User: The target is a glyoxalase-like domain-containing protein from Micrococcales, and the binder is a nanobody, numbered straight along its chain.
Target sequence: MAYSFQVVIDSRDPHAQADWWAETLGWTVEPSDEDFIRRMIAEGYATEAETTTHHGVLVWASAQAICPPDQVGDRGRQRFLFQAVPEDKTVKNRVH
Starting nanobody sequence: QVKLEESGGGLVQAGGSLRLSCAASERTDLLESLAWFRQAPGAEREFVAVIINSLLMKYYADSVKGRFTISRDNAKVTVYLQMNNLKREDTAVYFCAVTEKEYTGLRPEDFDYWGQGTQVTVSS

A model of the two together, with the target as the first chain:
């Protein structure tokens, strides 16, 4: 078993933060599984309002992840997960 | 091979609460989807709630939204289902189910490992 490493970052705009940090670190924005998103909507578990389009791709509005390009798809990958929060925080983001 | 064992079922009056537990033989942070399903007599197994670990997202069936809460122990191999304001239509065998596969569906066939089930009976 390999330990996964993930930092969870609260963000007002997960997709803008993911783009900026991926460029800064030389990482990649993880591919969106558009078929999964569509299945979740079609089966009634999610709504269209929980999605958006970013760079022409259907994505979840509330979350985006980045990882090293050579680790995409690896279960043990290093990873940043950016998540939208309901309100702005005045304190340091928590690591998850 | 992941082994799952549910507990916490029982007989409860309408309006009451129960907390189900599912003990997993593997760490829950190694699993992608951690779900509860239920099956009433003569019915197909239906989705109740899920945690999707890669996105830290939770989803609920419409029939249970606002009444049920799925959670997990951060340090442990346990998934919980807190069931509040129980109704007679919630009477069913409740199953814990998990998969390691990212971004599968939420149908029973998308889950690789299942518990034996625990009976929940809601009386008037």
């Amino acid at each position: 078993m390999a330990y996964s490493f993930q930092v969870v970052i609260d963000s007002r705009d997960p997709h803008a933060q993911a783009d900026w940090w991926a460029e800064t670190l030389g990482w990649t924005v993880e591919p969106s599984d558009e078929d999964f998103i569509r299945r979740m909507i079609a089966e009634g578990y999610a709504t269209e309002a929980e999605t958006t389009t970013h760079h022409g791709v259907l994505v979840w509005a509330s979350a985006q992840a980045i990882c090293p390009p050579d680790q995409v798809g690896d279960r043990g990958r290093q990873r940043f997960l950016f998540q939208a929060v309901p309100e702005d925080k005045t304190v340091k983001n928590r690591v998850h | 091979q992941v082994k799952l064992e549910e507990s916490g079922g029982g007989l409860v009056q309408a309006g009451g609460s129960l907390r189900l537990s599912c003990a997993a033989s593997e760490r829950t942070d190694l699993l992608e989807s951690l779900a509860w399903f239920r099956q009433a007599p003569g019915a197909e197994r239906e989705f109740v709630a899920v945690i999707i670990n890669s996105l830290l997202m939770k989803y609920y069936a419409d029939s249970v939204k606002g009444r049920f809460t799925i959670s997990r122990d951060n340090a442990k191999v346990t998934v919980y289902l807190q069931m509040n304001n129980l109704k007679r239509e919630d009477t069913a065998v409740y199953f814990c189910a998990v998969t390691e596969k990212e971004y599968t569906g939420l149908r029973p066939e998308d889950f690789d490992y299942w518990g034996q089930g625990t009976q929940v009976t809601v009386s008037s």
Every structure and every verdict on binding here comes from computer modelling; nothing has been measured in a lab. The first step is R27V/L106I, in CDR1 and CDR3. What does it do?

Reply: It leaves the nanobody about as likely to bind, by the model, so the start remains the baseline. Residue 27 has no lasting contact with the target as Arg or as Val. At 106, Leu rests against the target's Met40 and Tyr45, and Ile does the same. The two side chains are similar in size and both hydrophobic, which probably explains why so little changes.

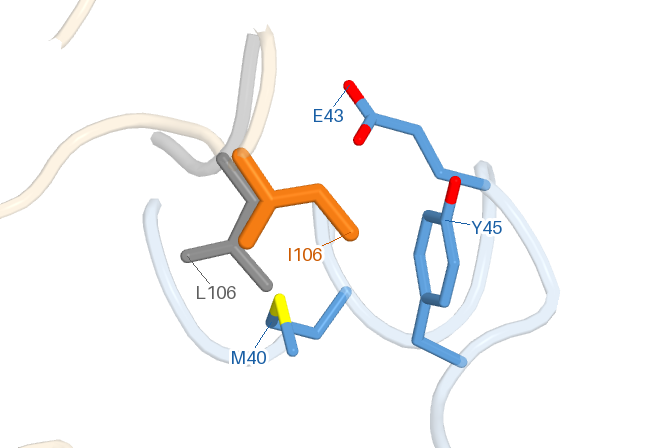
L106I beside the target's Met40, Glu43 and Tyr45, with the old side chain in gray, the new one in orange and the target in blue. Only one of the repeated predictions is pictured each time, with dashes for its possible hydrogen bonds; the text goes by what most predictions agree on, which may be fewer bonds.

User: Next is E100D/R107Y, both in CDR3. Arg107 starts out in a salt bridge with the target's Glu43. Can Tyr stand in for it?

Reply: Apparently so: the pair is predicted to bind about as well as the baseline, which stays unchanged. Tyr107 replaces the salt bridge with a hydrogen bond to Glu43 and lies against it. Asp100 gains a backbone hydrogen bond to the target's Arg75, which Glu100 only grazes, while the binder's Tyr103 loses its contact with Asp33. A polar, aromatic Tyr may make up for the lost charge.

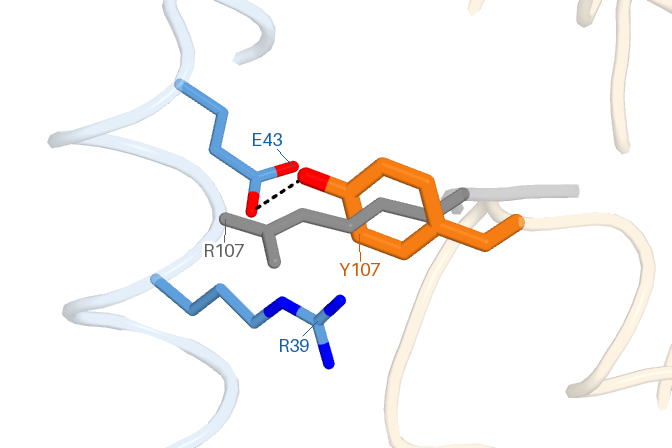
R107Y beside the target's Arg39 and Glu43.

User: What about E32D/K58S? One is in CDR1, the other in CDR2, and neither original residue has a lasting contact with the target.

Reply: This step is more likely to bind, by the model, and it becomes the baseline. Asp32 makes only a light contact with the target's Arg75, and Ser58 still makes none. The clearer change is at the binder's Glu102, which now hydrogen-bonds to Tyr3 and leans on Arg75. Nothing in these contacts shows which mutation matters, or quite why the pair helps.

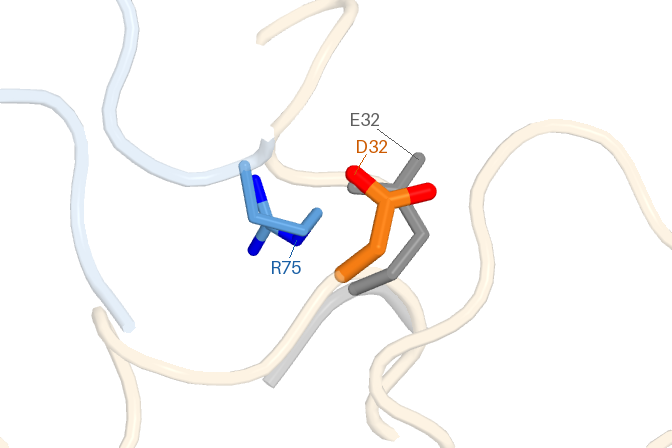
E32D beside the target's Arg75.

User: Now D32R/E100P. Arg32 is longer and could reach further. Does it?

Reply: It reaches further, yet the step is far less likely to bind, by the model, and is dropped. Arg32's side chain hydrogen-bonds to the backbone of Arg75, but it also brings positive charge close to the target's Arg75 and Arg77. Pro100 loses the backbone hydrogen bond that Glu100 makes to Arg75, and Glu102 loses its contacts with Tyr3 and Arg75. Repulsion between like charges is a likely part of the cost, though the two mutations can't be separated.

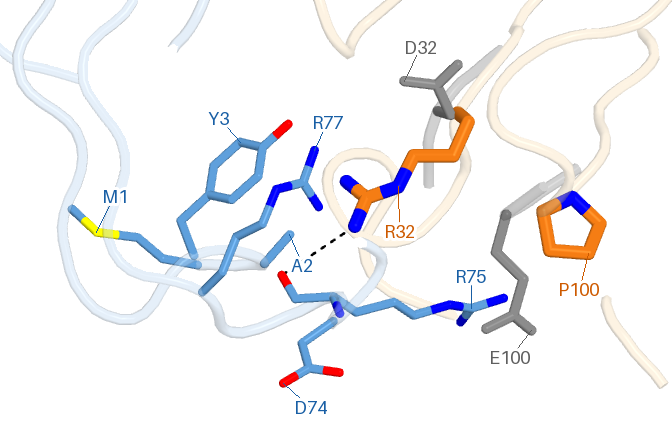
D32R and E100P beside the target's Met1, Ala2, Tyr3, Asp74, Arg75 and Arg77.

User: E102K/Y103R changes two neighbours in CDR3. Glu102 has salt bridges with Arg75 and Arg77, and Tyr103 touches Asp33 and Phe36. What happens?

Reply: The model expects this to hurt badly, and the baseline stays. The nanobody shifts on the target. Lys102 loses the salt bridges and sits near Arg77 with the same charge. Arg103 keeps Asp33 but loses Phe36, along with the backbone hydrogen bond to Arg39. Reversing the charge at 102 probably contributes, since this part of the target is rich in Arg.

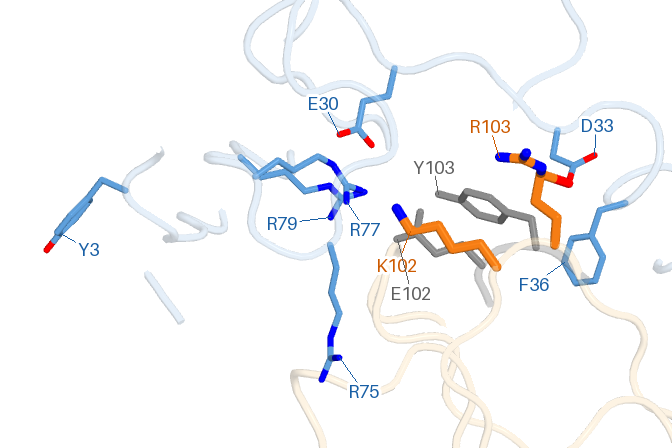
E102K and Y103R beside the target's Tyr3, Glu30, Asp33, Phe36, Arg75, Arg77 and Arg79.

User: Then L31F/L56N, in CDR1 and CDR2. Leu56 lies against Val8, Leu81 and Gln83, so Asn would put a polar group there.

Reply: The pair is expected to help, and it becomes the new baseline. Asn56 gives up Leu81 but keeps Val8 and Gln83, adding hydrogen bonds to Gln83 from both its backbone and its side chain. Phe31 keeps the backbone hydrogen bond that Leu31 has to Arg75. A polar Asn is a natural partner for a polar Gln, but this step alone can't say whether that is the source of the gain.

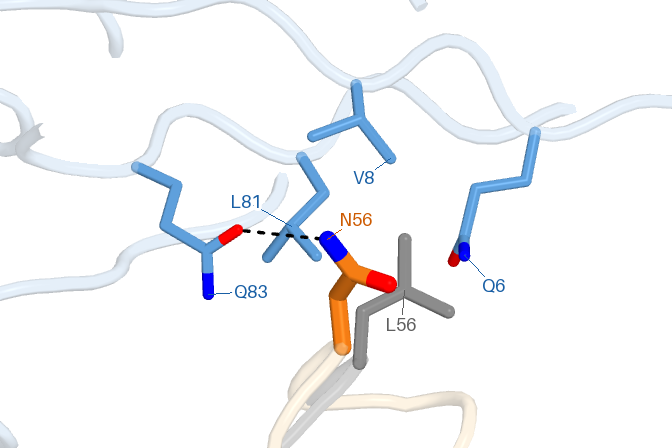
L56N beside the target's Gln6, Val8, Leu81 and Gln83.

User: How does L30F/Y59V fare? Leu30 sits by Met1 and Ala2, and Tyr59 by Met40.

Reply: No clear difference is predicted, so the baseline holds. Phe30 keeps Met1, loses Ala2 and gains a backbone hydrogen bond to Arg75. Val59 stays against Met40 and adds Tyr45. Both new side chains are hydrophobic, which may be enough to preserve these contacts.

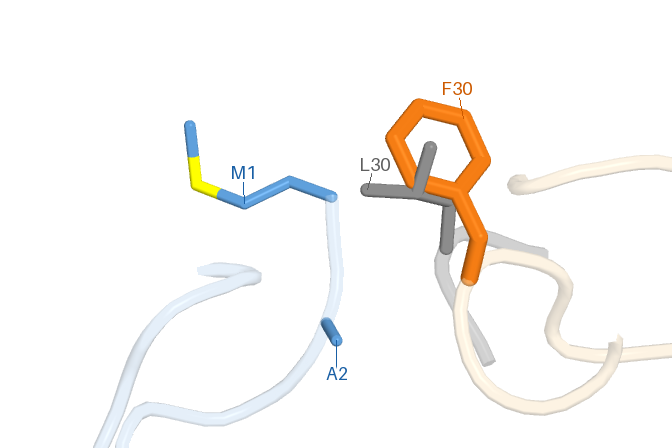
L30F beside the target's Met1 and Ala2.

User: Y59H/Y103K replaces two Tyr residues, one in CDR2 and one in CDR3. Better or worse?

Reply: Less likely to bind, by the model, so it isn't kept. His59 holds on to Met40 and adds Trp60. Lys103, however, loses Asp33 and Phe36, and its side chain hydrogen-bonds to the backbone of Pro31 instead. A charged Lys is probably a poor replacement for an aromatic ring next to Phe36, though His59 may share the blame.

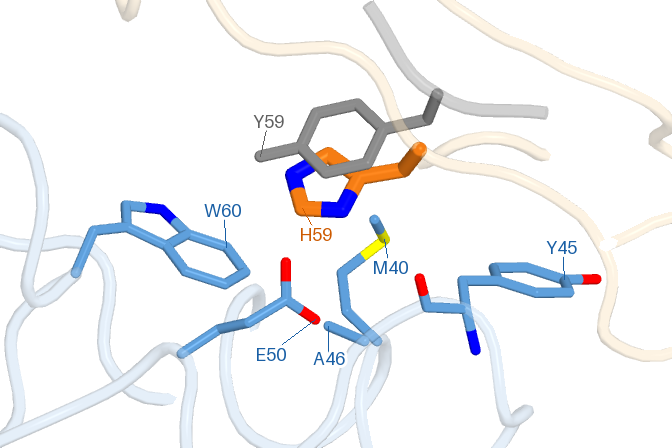
Y59H beside the target's Met40, Tyr45, Ala46, Glu50 and Trp60.

User: N56L/M57K brings back Leu at 56 and puts a charge next to it. What comes of that?

Reply: It is expected to hurt, and the baseline stays. Leu56 regains Leu81 and keeps Val8 but loses the hydrogen bonds to Gln83. Met57 only brushes Gln83; Lys57 only brushes Glu50 and Ser62. One plausible cost is swapping a hydrophobic side chain for a charged one that finds no firm salt bridge, but the pair leaves this open.

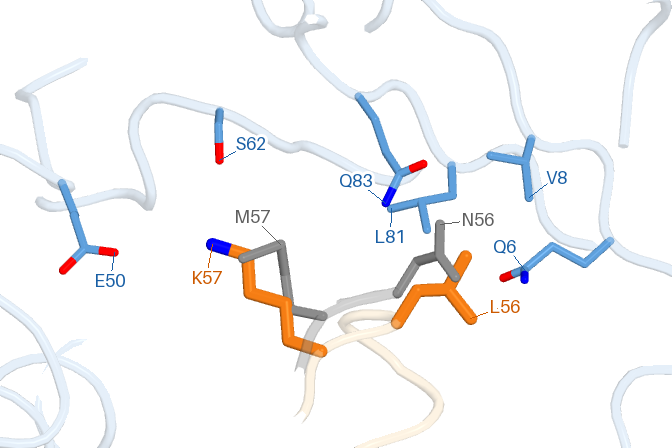
N56L and M57K beside the target's Gln6, Val8, Glu50, Ser62, Leu81 and Gln83.

User: E102Q/R107N removes a charge at each of two CDR3 positions while keeping polar side chains. Is polarity enough?

Reply: Not by the model, which rates this step less likely to bind. Glu102 has salt bridges with Arg75 and Arg77, whereas Gln102 makes only slight contact with Tyr3 and Arg77. Arg107's light contact with Glu43 disappears with Asn. The lost negative charge at 102 is the likelier cause, as it breaks the stronger contacts. The baseline is unchanged.

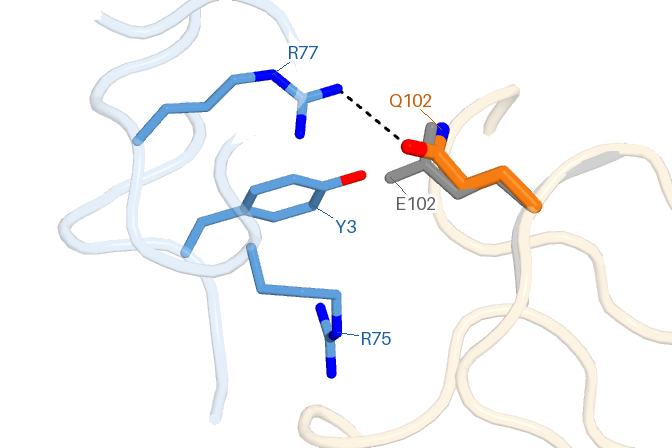
E102Q beside the target's Tyr3, Arg75 and Arg77.

User: L55V/L106F trims one hydrophobic side chain and enlarges another. Leu55 meets Trp60, and Leu106 meets Met40 and Tyr45.

Reply: Binding is predicted to be far worse, and the step is dropped. Phe106 keeps both its contacts and even adds Phe36. Val55 retains only faint contacts with Trp60, Ala63 and Leu81, and the backbone hydrogen bond to Gln83 is gone. Val is smaller than Leu, so a poorly filled surface at 55 is a reasonable suspect, but a bulky Phe106 can't be cleared.

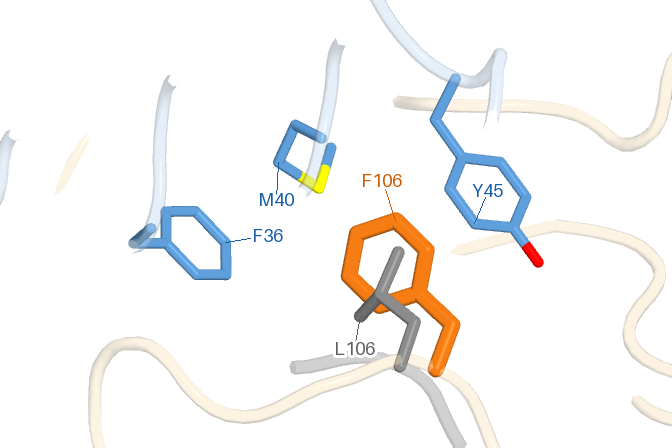
L106F beside the target's Phe36, Met40 and Tyr45.

User: And D32S/Y59E, which moves a negative charge from CDR1 to CDR2?

Reply: That is far less likely to bind, by the model, and the baseline stays. The nanobody shifts. Ser32 loses Asp32's light contacts with Tyr3 and Arg75, and Glu59 trades Met40 for Tyr45. Elsewhere the binder's Glu26 forms a salt bridge with Arg75, while Leu30 leaves Met1. A charged Glu probably suits the hydrophobic surroundings of 59 badly, though Ser32 may matter too.

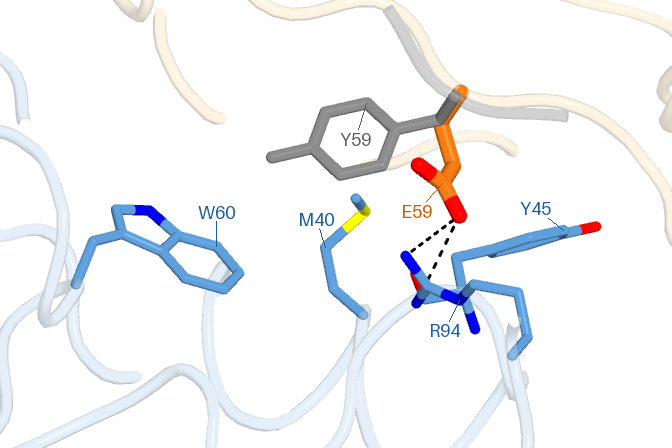
Y59E beside the target's Met40, Tyr45, Trp60 and Arg94.

User: L30R/N56L tries Leu at 56 again, this time with Arg at 30. Does the result differ?

Reply: Here the prediction is a near tie with the baseline, which is kept. Arg30 stays against Met1, loses Ala2 and gains a backbone hydrogen bond to Arg75. Leu56 gives up its hydrogen bonds to Gln83 but lies against Val8, Leu81 and Gln83. Hydrophobic contact may roughly repay the lost polar contact, so Asn56 looks less essential than it might have seemed.

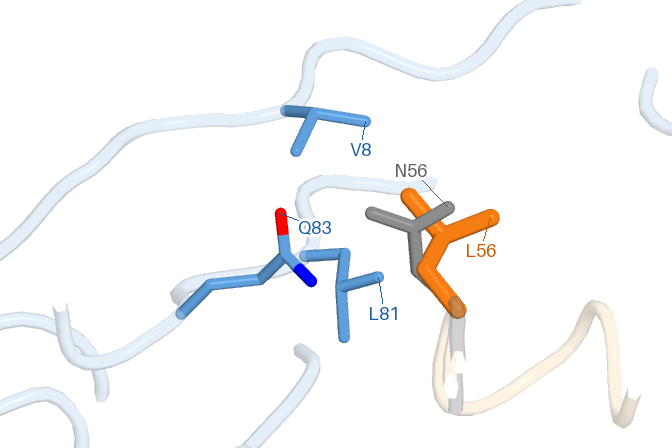
N56L beside the target's Val8, Leu81 and Gln83.

User: Y59F/Y103L makes two Tyr positions more hydrophobic. What does the model say?

Reply: More likely to bind, and this becomes the baseline. Phe59 keeps Met40 and adds Ala46 and Trp60. Leu103 keeps Phe36 but loses Asp33. Nearby, Met57 now meets Trp60, and Lys65's side chain hydrogen-bonds to the backbone of Gly44. Phe lacks Tyr's hydroxyl, which may suit the hydrophobic surface around 59, but the gain belongs to the pair.

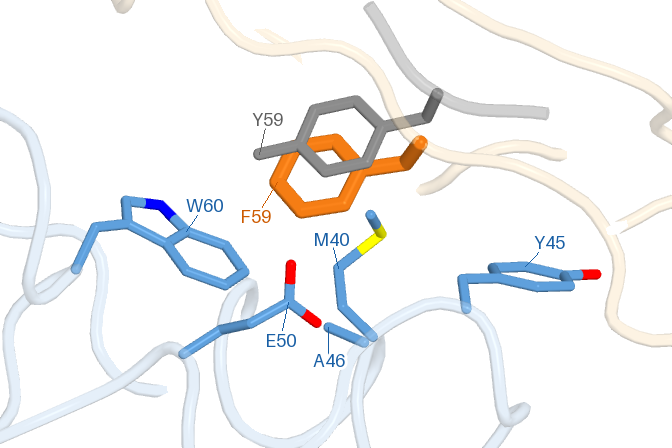
Y59F beside the target's Met40, Tyr45, Ala46, Glu50 and Trp60.

User: N56L/L103Y undoes two earlier mutations while leaving Phe59 in place. Does the advantage survive?

Reply: It seems to: the step is about as likely to bind, by the model, and the baseline stays. Leu56 swaps the hydrogen bond to Gln83 for contact with Val8, Leu81 and Gln83. Tyr103 meets Asp33 instead of Phe36, and Thr104 loses its backbone hydrogen bond to Arg39. Phe59 adds Tyr45, and Glu100 forms a salt bridge with Arg75. These exchanges may simply balance out.

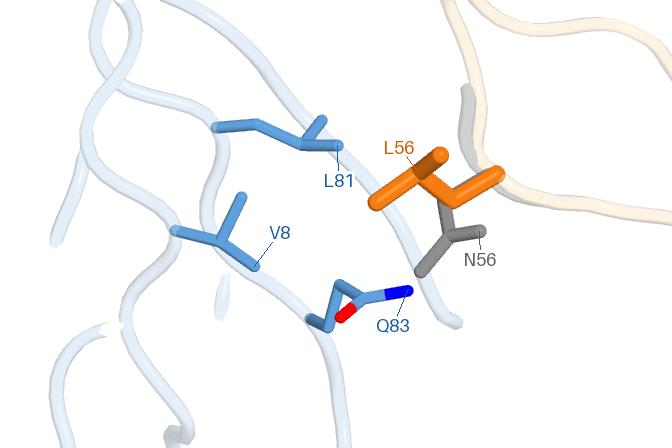
N56L beside the target's Val8, Leu81 and Gln83.

User: F59L/L103F keeps both positions hydrophobic but moves the aromatic ring from 59 to 103. Is that an even trade?

Reply: Far from it: the model expects a large loss, so the step is rejected. Phe103 still meets Phe36, but Leu59 keeps only Met40, losing Ala46 and Trp60. The hydrogen bonds from Lys65 to Gly44 and from Thr104 to Arg39 go too. Leu is smaller than Phe and has no ring, which may leave 59 underfilled. Val59 cost nothing clear on an earlier baseline, however, so size can't be the whole story.

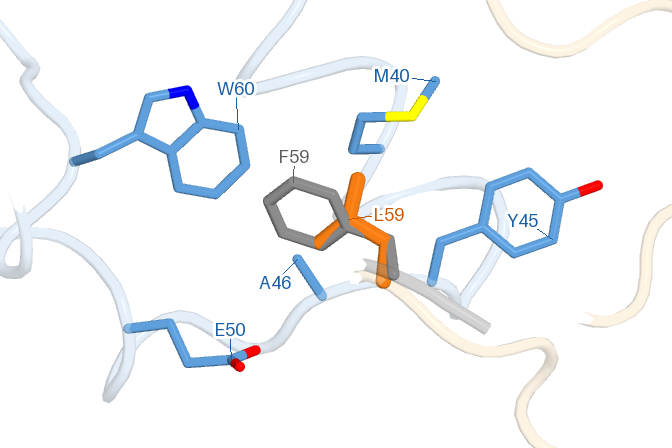
F59L beside the target's Met40, Tyr45, Ala46, Glu50 and Trp60.

User: What about D29T/F59P? Asp29 has no lasting contact with the target.

Reply: Binding is again predicted to be far worse, and the baseline remains. Thr29 makes no lasting contact either. Pro59 touches Met40 and Tyr45 but loses Ala46 and Trp60. The nanobody shifts: Ile52 leaves Phe36, and the hydrogen bonds from Ser54 to Arg79 and from Asn56 to Gln83 break. New ones to Gln83 and Ser62 don't make up for this. Pro is rigid and lacks an aromatic ring, so it is the likelier culprit.

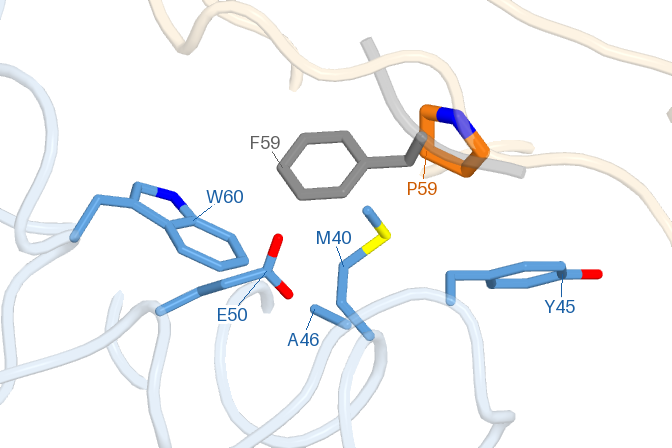
F59P beside the target's Met40, Tyr45, Ala46, Glu50 and Trp60.

User: And L30Y/E100M, at two positions near Arg75?

Reply: No real change is predicted, so the baseline stands. Tyr30 keeps the backbone hydrogen bond to Arg75 and adds Met1. Met100 gains a backbone hydrogen bond to Arg75 and lies against it, where Glu100 makes only light contact. Why these extra contacts bring no predicted gain isn't clear from the structure.

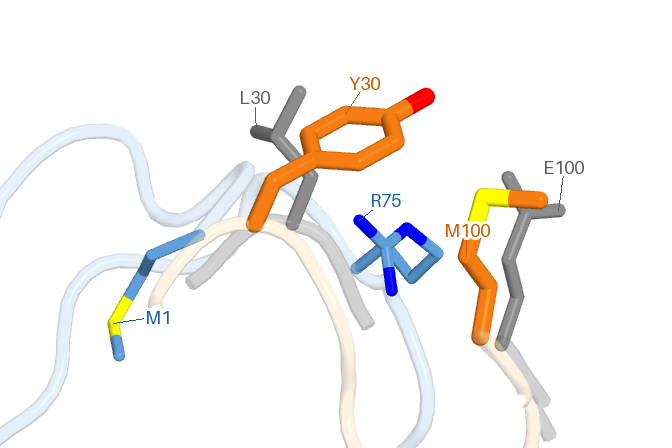
L30Y and E100M beside the target's Met1 and Arg75.

User: So which design ends up best, and what is its sequence?

Reply: The best is the baseline set by Y59F/Y103L. It carries L31F, E32D, L56N, K58S, Y59F and Y103L, and is far more likely to bind than the start, by the model.
Final nanobody sequence: QVKLEESGGGLVQAGGSLRLSCAASERTDLFDSLAWFRQAPGAEREFVAVIINSLNMSFYADSVKGRFTISRDNAKVTVYLQMNNLKREDTAVYFCAVTEKELTGLRPEDFDYWGQGTQVTVSS

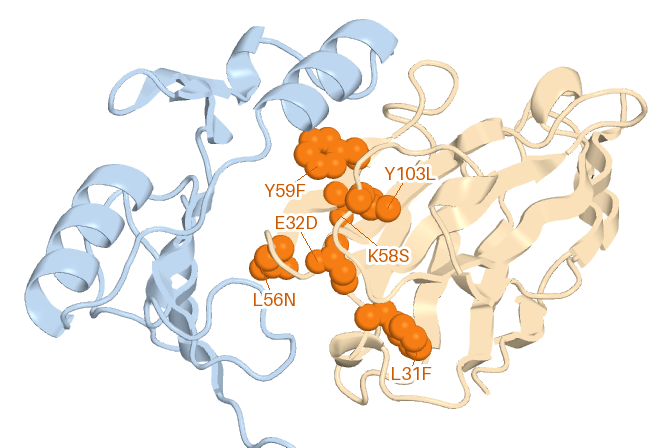
The whole final complex, with the target in pale blue, the nanobody in pale orange and the side chains that differ from the start as orange spheres.

User: What does this target want from a binder, then?

Reply: The predictions favor a hydrophobic centre with negative charge beside it. In CDR2, position 59 faces Met40, Ala46 and Trp60 and does best as Phe; the steps with His, Glu, Pro or Leu there all lose, though each had a partner mutation. Leu55 and Met57 meet Trp60 and are best left hydrophobic, and Ile52 covers Phe36. In CDR3, Leu106 serves Met40 and Tyr45, and Ile does as well. Position 103 accepts Leu or Tyr near Phe36, while the steps bringing Lys or Arg there lose.

Near the target's Arg75 and Arg77, the predictions favor keeping Glu at 102 and Asp at 32, and avoiding added positive charge. Position 56 is more forgiving: Asn can hydrogen-bond to Gln83, and Leu can use Val8 and Leu81. Position 30 tolerates Phe, Arg or Tyr. Backbone hydrogen bonds from Ser54 to Arg79 and from Thr104 to Arg39 complete the interface, so mutations that might shift the loops deserve caution. Most of these lessons come from paired mutations, so single changes would be the way to test them.